# Side-chain edits in an antibody Fv against a putative gamma-glutamylcyclotransferase

Target, a putative gamma-glutamylcyclotransferase from Eubacteriales: MIKIFVYGTLMRGGCYHKQFLAGHKFLGKGVISDYALYDLGSYPGIVPEEGEQVKGEVYGIDWRTMHKIDDLEDKGSLYSRKRVKVMLEDGKFTRAYIYVWNGPVSPENKVDFDRQPWREKDS

Starting antibody Fv: VH: QVQLQESGPGLVAPSQSLSITCTVSGFSLSSSEVNWVRQPPGKGLEWLGMIYDERFLYYNSALKSRLSISKDNSKSQVFLKMNSLHTDDTARYYCARSDKLRFDYWGQGTTLTVSS VL: DIVLTQSPASLSASVGETVTITCRASGNIKNRVAWYQQKQGKSPQLLVYSAKKLADGVPSRFSGSGSGTQYSLKINSLQPEDFGSYYCQHAVSLPLTFGGGTKLEIK

This is the structural model for those sequences.
């Protein structure tokens, strides 16, 4: 079982959740440290930033699903896949894969922790 | 089908202002990135700026003081304004849609000549 | 600002030859690289994105490669419709910048 931490369009209620994560085990809500969340318009991204935190959801998936998500995230260009420690709501730690944004961010679009999780805007 | 089409004044005197309109069809402007790129005659491409909405509006810093990009979602139009024109601003001006800053559809471009 | 240096600036080749165009970046651009073809009097068209992925409808004789600061566009078995100018572009930071271009002429 592979663990993934999601913070954007793959979360419950997001536009890609049903396609990629429906039917996979929800392992809990969690927080990662030393990353900042940025709103990029129709999608979000996280970048390394000491002292910042990101809220998200952890799912157990298989390698076939991981490969499909790698394609969605254009792994190795748009996003880099990394493995990090996640603190779950029950205080337990786990390790999960995340997708880290490789593009530009603007400081004015940082989503502070108290305004997370990120949610899609209606179009 | 995704289409972008620029319209502009063609010829403008130095020190005047430019206004170019990009009319789009085949996609939702309210949920899309639209960029402006120019190309002087016989030269390469220069990115001018990008608008997604008022919060996600970026300018090339070299030109920022003279540029204004805006849009009207109800008219499916994106606008480029540039003040204090010089002859160096003579170029073909393109609008282009991007998908995560990759320019997947371009307009045909409109030529601006800045001449006395 | 990240500067993209393309080489060669111009290139003459015959139909059927294989050519390679390079794009060197002044900093790591993390495969956030696209390649565009511009035929004379026309707008640019996307050929390659994410360094090596072909855009829809692009013939398989085109391929992209590279990593870090060095990237290449290769055209196998050059066809008459391939002449024109080629530009690389990065999207790792603002401003977005293009390479200076490579003009490909048929001998």

The site consists mostly of target loops. The heavy chain meets Asp39 to Tyr43 and Asn109, the light chain meets Gly76, Ser77 and Asn102, and both reach Asp74, Leu78 and Pro104. Residues are numbered sequentially along each chain, not by an antibody convention. All structures and effects on binding are computed estimates, and none has been measured.

## 1. Light-chain K53R

Predicted affinity is essentially unchanged by K53R in CDR-L2. Lys53 forms a salt bridge with target Asp74, which the longer arginine keeps while also reaching Asp71. The added pairing brings no evident benefit, so the starting design remains the running best.

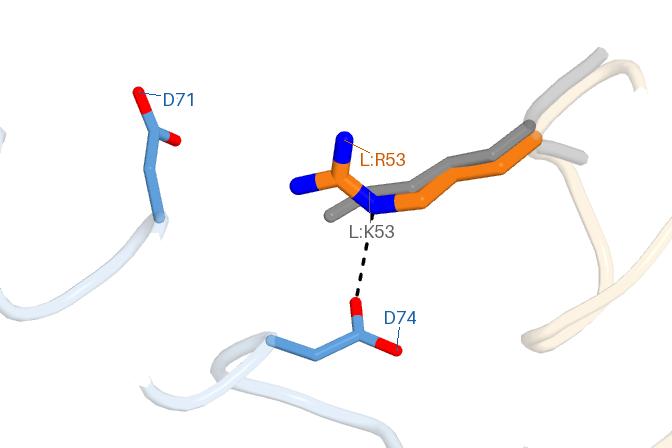
Light-chain K53R near target Asp71 and Asp74, with the old side chain in gray, the new one in orange and target residues in blue. Here and below, any dashes link polar atoms that lie close in one sampled model; a bond that most other predictions lack is treated as absent in the text.

## 2. Light-chain S50R

S50R, also in CDR-L2, causes a large predicted loss. The serine hydrogen-bonds to target Asp74 and Ser77, whereas the variant cannot be docked reliably. Arginine could in principle pair with the aspartate, but it may be too long for this spot.

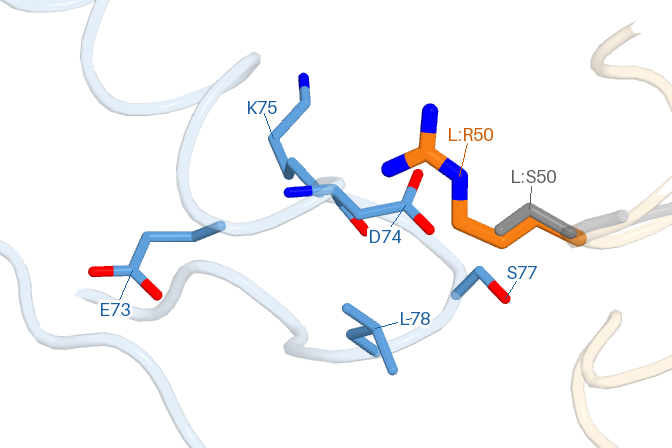
Light-chain S50R overlaid on the earlier design's pose, with target Asp74, Ser77 and Leu78.

## 3. Light-chain L94Y

The CDR-L3 variant L94Y is predicted to bind about as well as the running best. Leucine and tyrosine both rest against target Pro104, suggesting that either an aliphatic or an aromatic surface suits the proline ring. Leucine stays.

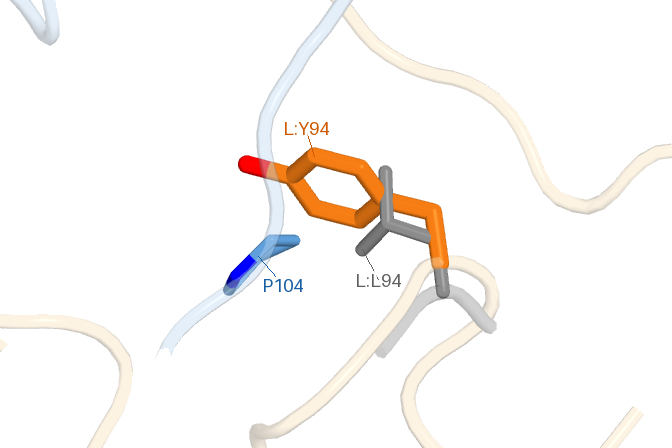
Light-chain L94Y beside target Pro104.

## 4. Light-chain S50V

Predicted affinity falls steeply with S50V. Valine is branched and lacks the hydroxyl that bonds to target Asp74 and Ser77, which may explain the loss. The modelled complex is too uncertain to assign new contacts.

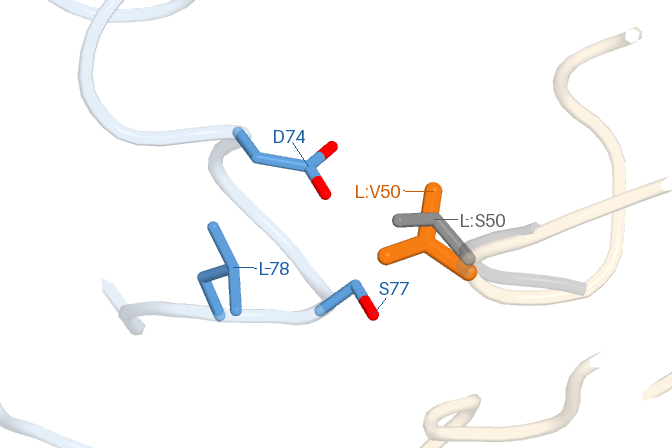
Light-chain S50V overlaid on the earlier design's pose, with target Asp74, Ser77 and Leu78.

## 5. Heavy-chain S31V

S31V in CDR-H1 is predicted to be neutral and is not adopted. Neither side chain makes a persistent contact with the target, so the extra nonpolar surface presumably has nothing to cover.

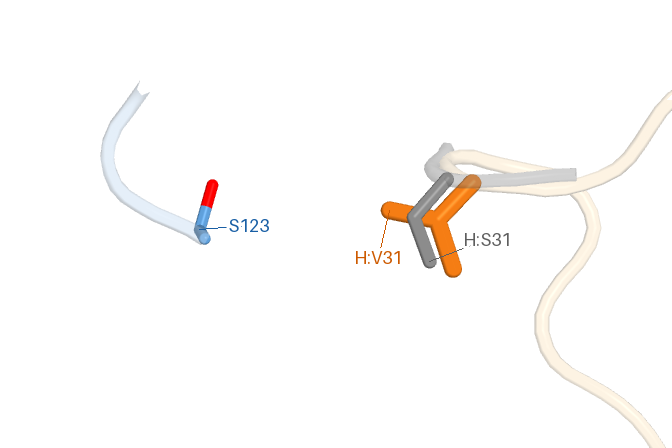
Heavy-chain S31V and target Ser123.

## 6. Light-chain L94D

The L94D variant is a poorer predicted binder. Leucine lies against target Pro104, while aspartate yields no dependable binding geometry. Since tyrosine is tolerated, the likely problem is a short, charged group where the proline favors a nonpolar partner.

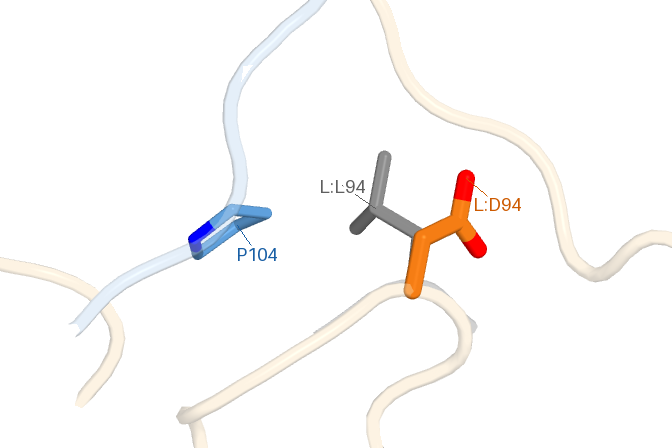
Light-chain L94D beside target Pro104.

## 7. Light-chain S50F

S50F is expected to reduce affinity sharply. A bulky ring replaces the hydroxyl that engages target Asp74 and Ser77, and the Fv's placement becomes uncertain. Crowding and lost hydrogen bonds could both contribute.

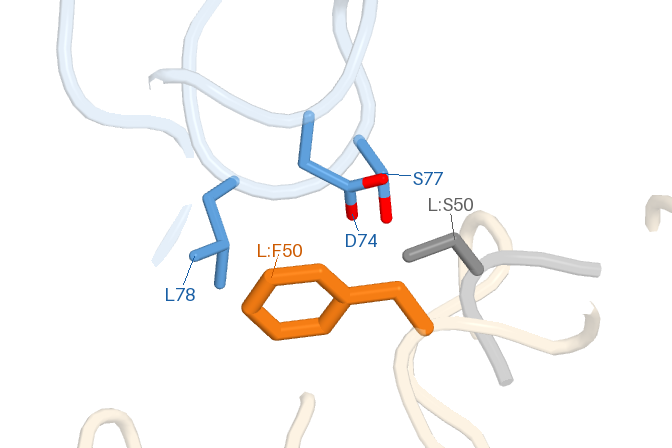
Light-chain S50F with target Asp74, Ser77 and Leu78.

## 8. Light-chain R32M

With R32M in CDR-L1, predicted affinity rises, and this variant becomes the running best. Arg32 lies against target Ser77, Leu78 and Asn102 without forming a salt bridge. Methionine keeps those contacts and adds Gly103, while light-chain Lys53 now also packs against target Asp74. A flexible, uncharged side chain plausibly fits beside Leu78 without the cost of partly burying an unpaired charge.

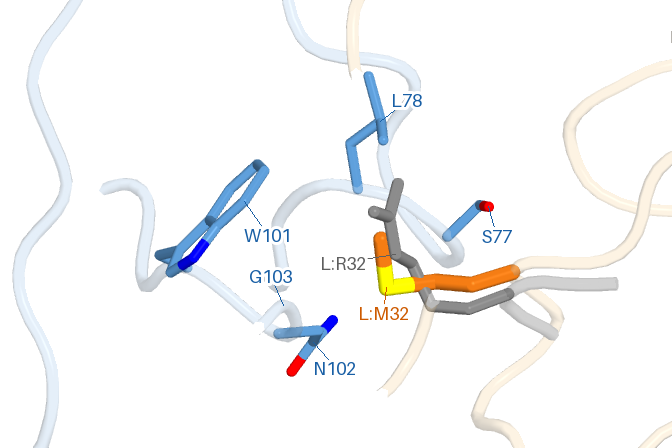
Light-chain R32M with target Ser77, Leu78 and Trp101 to Gly103.

## 9. Heavy-chain Y52N

Y52N in CDR-H2 leaves predicted binding about level. The tyrosine's packing against target Gly41 and Ser42 gives way to a hydrogen bond with the Leu40 backbone. Further hydrogen bonds link the heavy-chain Ser31 backbone to target Ser42, and heavy-chain Glu33 to target Tyr43. These may simply offset the lost packing, and tyrosine is retained.

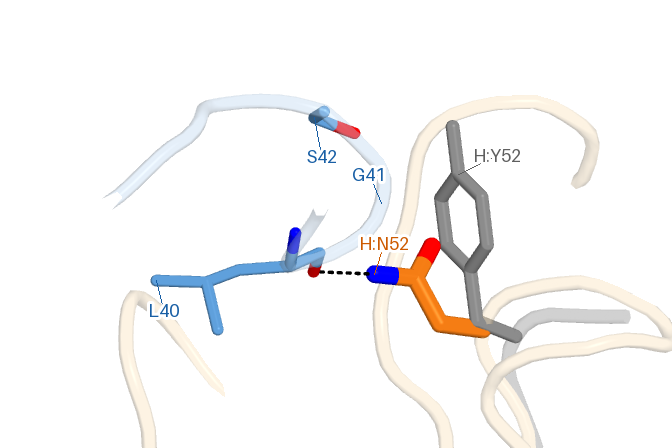
Heavy-chain Y52N with target Leu40, Gly41 and Ser42.

## 10. Light-chain S50L

The S50L variant is predicted to bind far more weakly. In the running best, serine packs against target Asp74 and hydrogen-bonds to it and to Ser77. Leucine gives no trustworthy model of the complex, consistent with a close, polar site that disfavors hydrophobic bulk.

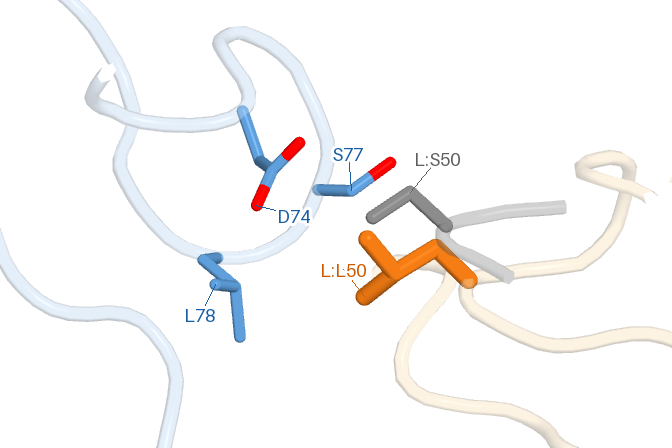
Light-chain S50L with target Asp74, Ser77 and Leu78.

## 11. Heavy-chain Y58G

Y58G in CDR-H2 has little effect on predicted affinity. Tyrosine hydrogen-bonds to target Asn109, whereas glycine makes no lasting contact. That bond appears dispensable, perhaps because water can replace it, but the edit offers no advantage and is set aside.

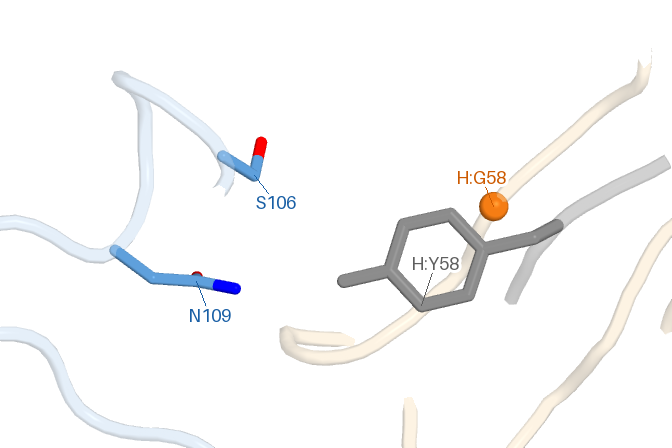
Heavy-chain Y58G with target Ser106 and Asn109.

## 12. Heavy-chain D53N

Neither a predicted gain nor a loss follows from D53N in CDR-H2. In the running best, the aspartate forms a salt bridge with target Lys121, and the neutral amide loses that contact. The ion pair seems to contribute little, as is common when charges are exposed to solvent. Aspartate stays.

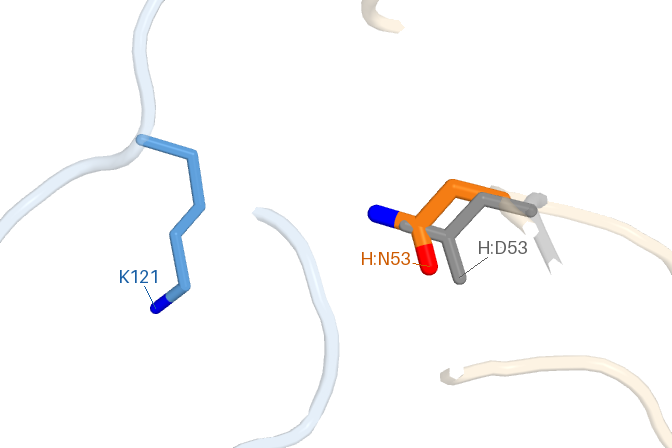
Heavy-chain D53N and target Lys121.

## 13. Light-chain N31H

N31H in CDR-L1 is expected to reduce affinity. Like asparagine, histidine hydrogen-bonds to the target Gly76 backbone, packs against Ser77 and bonds to it through its own backbone. It also adds packing against Gly76, so the contacts do not explain the predicted loss.

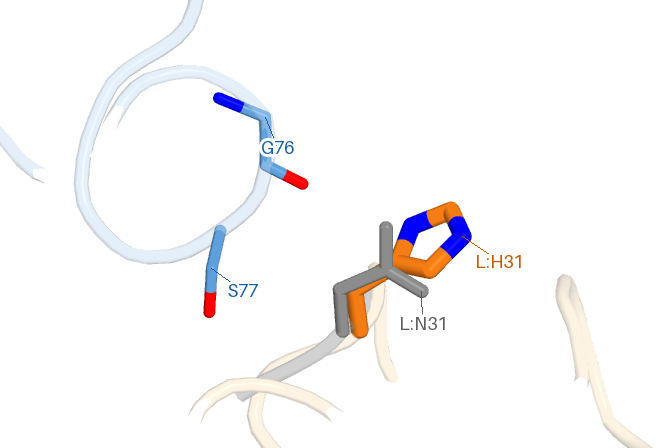
Light-chain N31H with target Gly76 and Ser77.

## 14. Light-chain S50V

S50V, now made alongside light-chain Met32, gives a clear predicted loss, though a smaller one than before. Valine touches target Asp74 and Ser77 but cannot replace the serine's hydrogen bonds. Light-chain Lys53 gains a salt bridge with target Asp71 and stops packing against Asp74, and heavy-chain Arg102 loses its packing against target Leu78. Nonpolar contact thus seems an inadequate substitute for the hydroxyl.

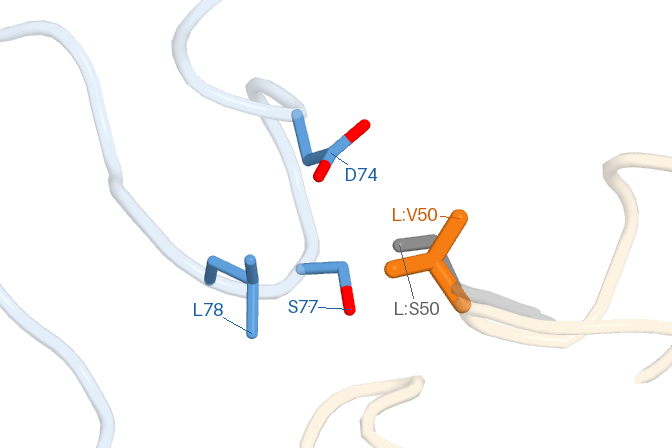
Light-chain S50V with target Asp74, Ser77 and Leu78.

## 15. Heavy-chain F56N

The CDR-H2 variant F56N is predicted to bind more tightly and becomes the running best. Phenylalanine packs against target Asp39, Leu40, Gly41 and Asn109, whereas asparagine only grazes these residues and Lys121. Meanwhile, the backbone of heavy-chain Arg55 gains a hydrogen bond to target Asn109. Removing the ring may let the loop settle against this largely polar patch, which would make the benefit indirect.

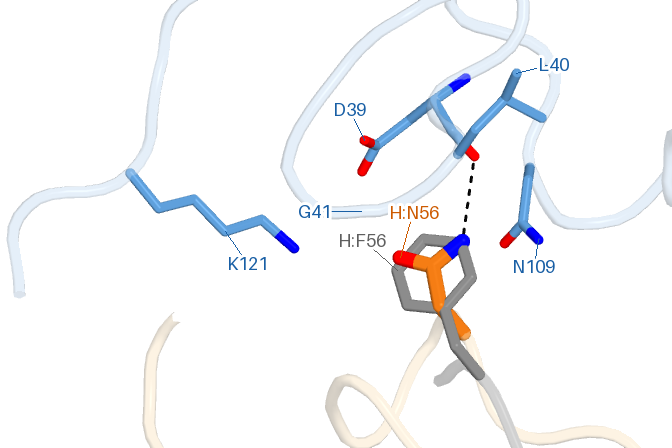
Heavy-chain F56N with target Asp39 to Gly41, Asn109 and Lys121.

## 16. Heavy-chain R55Y

Predicted affinity holds steady with R55Y in CDR-H2, and the edit is not carried forward. Both residues hydrogen-bond to target Asn109 through their backbone, which probably explains why the side chain matters little.

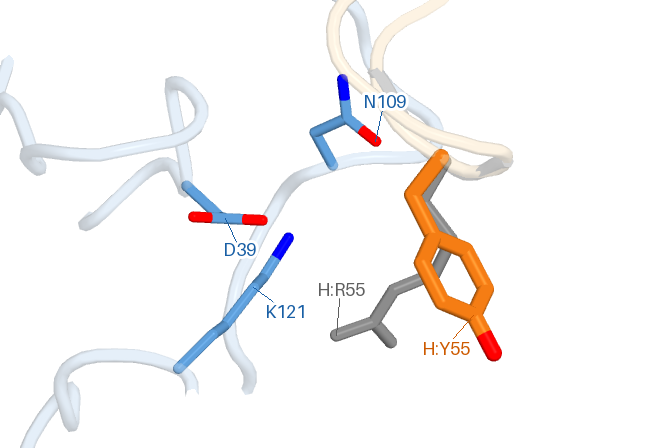
Heavy-chain R55Y with target Asp39, Asn109 and Lys121.

## The final design and the target's preferences

The best design overall carries light-chain R32M and heavy-chain F56N. It is a much better predicted binder than the starting Fv, and its interface is modelled with confidence.

Final sequence: VH: QVQLQESGPGLVAPSQSLSITCTVSGFSLSSSEVNWVRQPPGKGLEWLGMIYDERNLYYNSALKSRLSISKDNSKSQVFLKMNSLHTDDTARYYCARSDKLRFDYWGQGTTLTVSS VL: DIVLTQSPASLSASVGETVTITCRASGNIKNMVAWYQQKQGKSPQLLVYSAKKLADGVPSRFSGSGSGTQYSLKINSLQPEDFGSYYCQHAVSLPLTFGGGTKLEIK

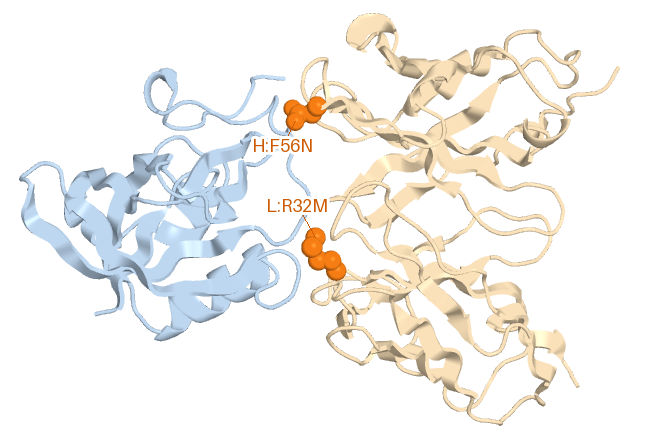
The final complex, with the target in pale blue, the binder in pale orange and the side chains that differ from the start as orange spheres.

The predictions favor a small, polar serine at light-chain position 50, hydrogen-bonded to target Asp74 and Ser77. Arginine, valine, leucine and phenylalanine are all disfavored there. Nearby, the light chain does better with asparagine than histidine at 31, and with uncharged methionine than arginine at 32, beside target Leu78. Light-chain position 94 accepts leucine or tyrosine against target Pro104, but aspartate is best avoided.

In the heavy chain, the predictions favor small, polar asparagine over phenylalanine at 56, with the backbone of residue 55 bonded to target Asn109. Positions 31, 52, 53, 55 and 58 each tolerate the substitution tried. Heavy-chain Lys100, Leu101 and Arg102 contact target Tyr43, Leu78, Pro104 and Asp74, but their preferences are untested. Overall, predicted affinity appears to depend on side chains that match the size and polarity of each patch, and an added salt bridge or extra packing does not by itself raise it.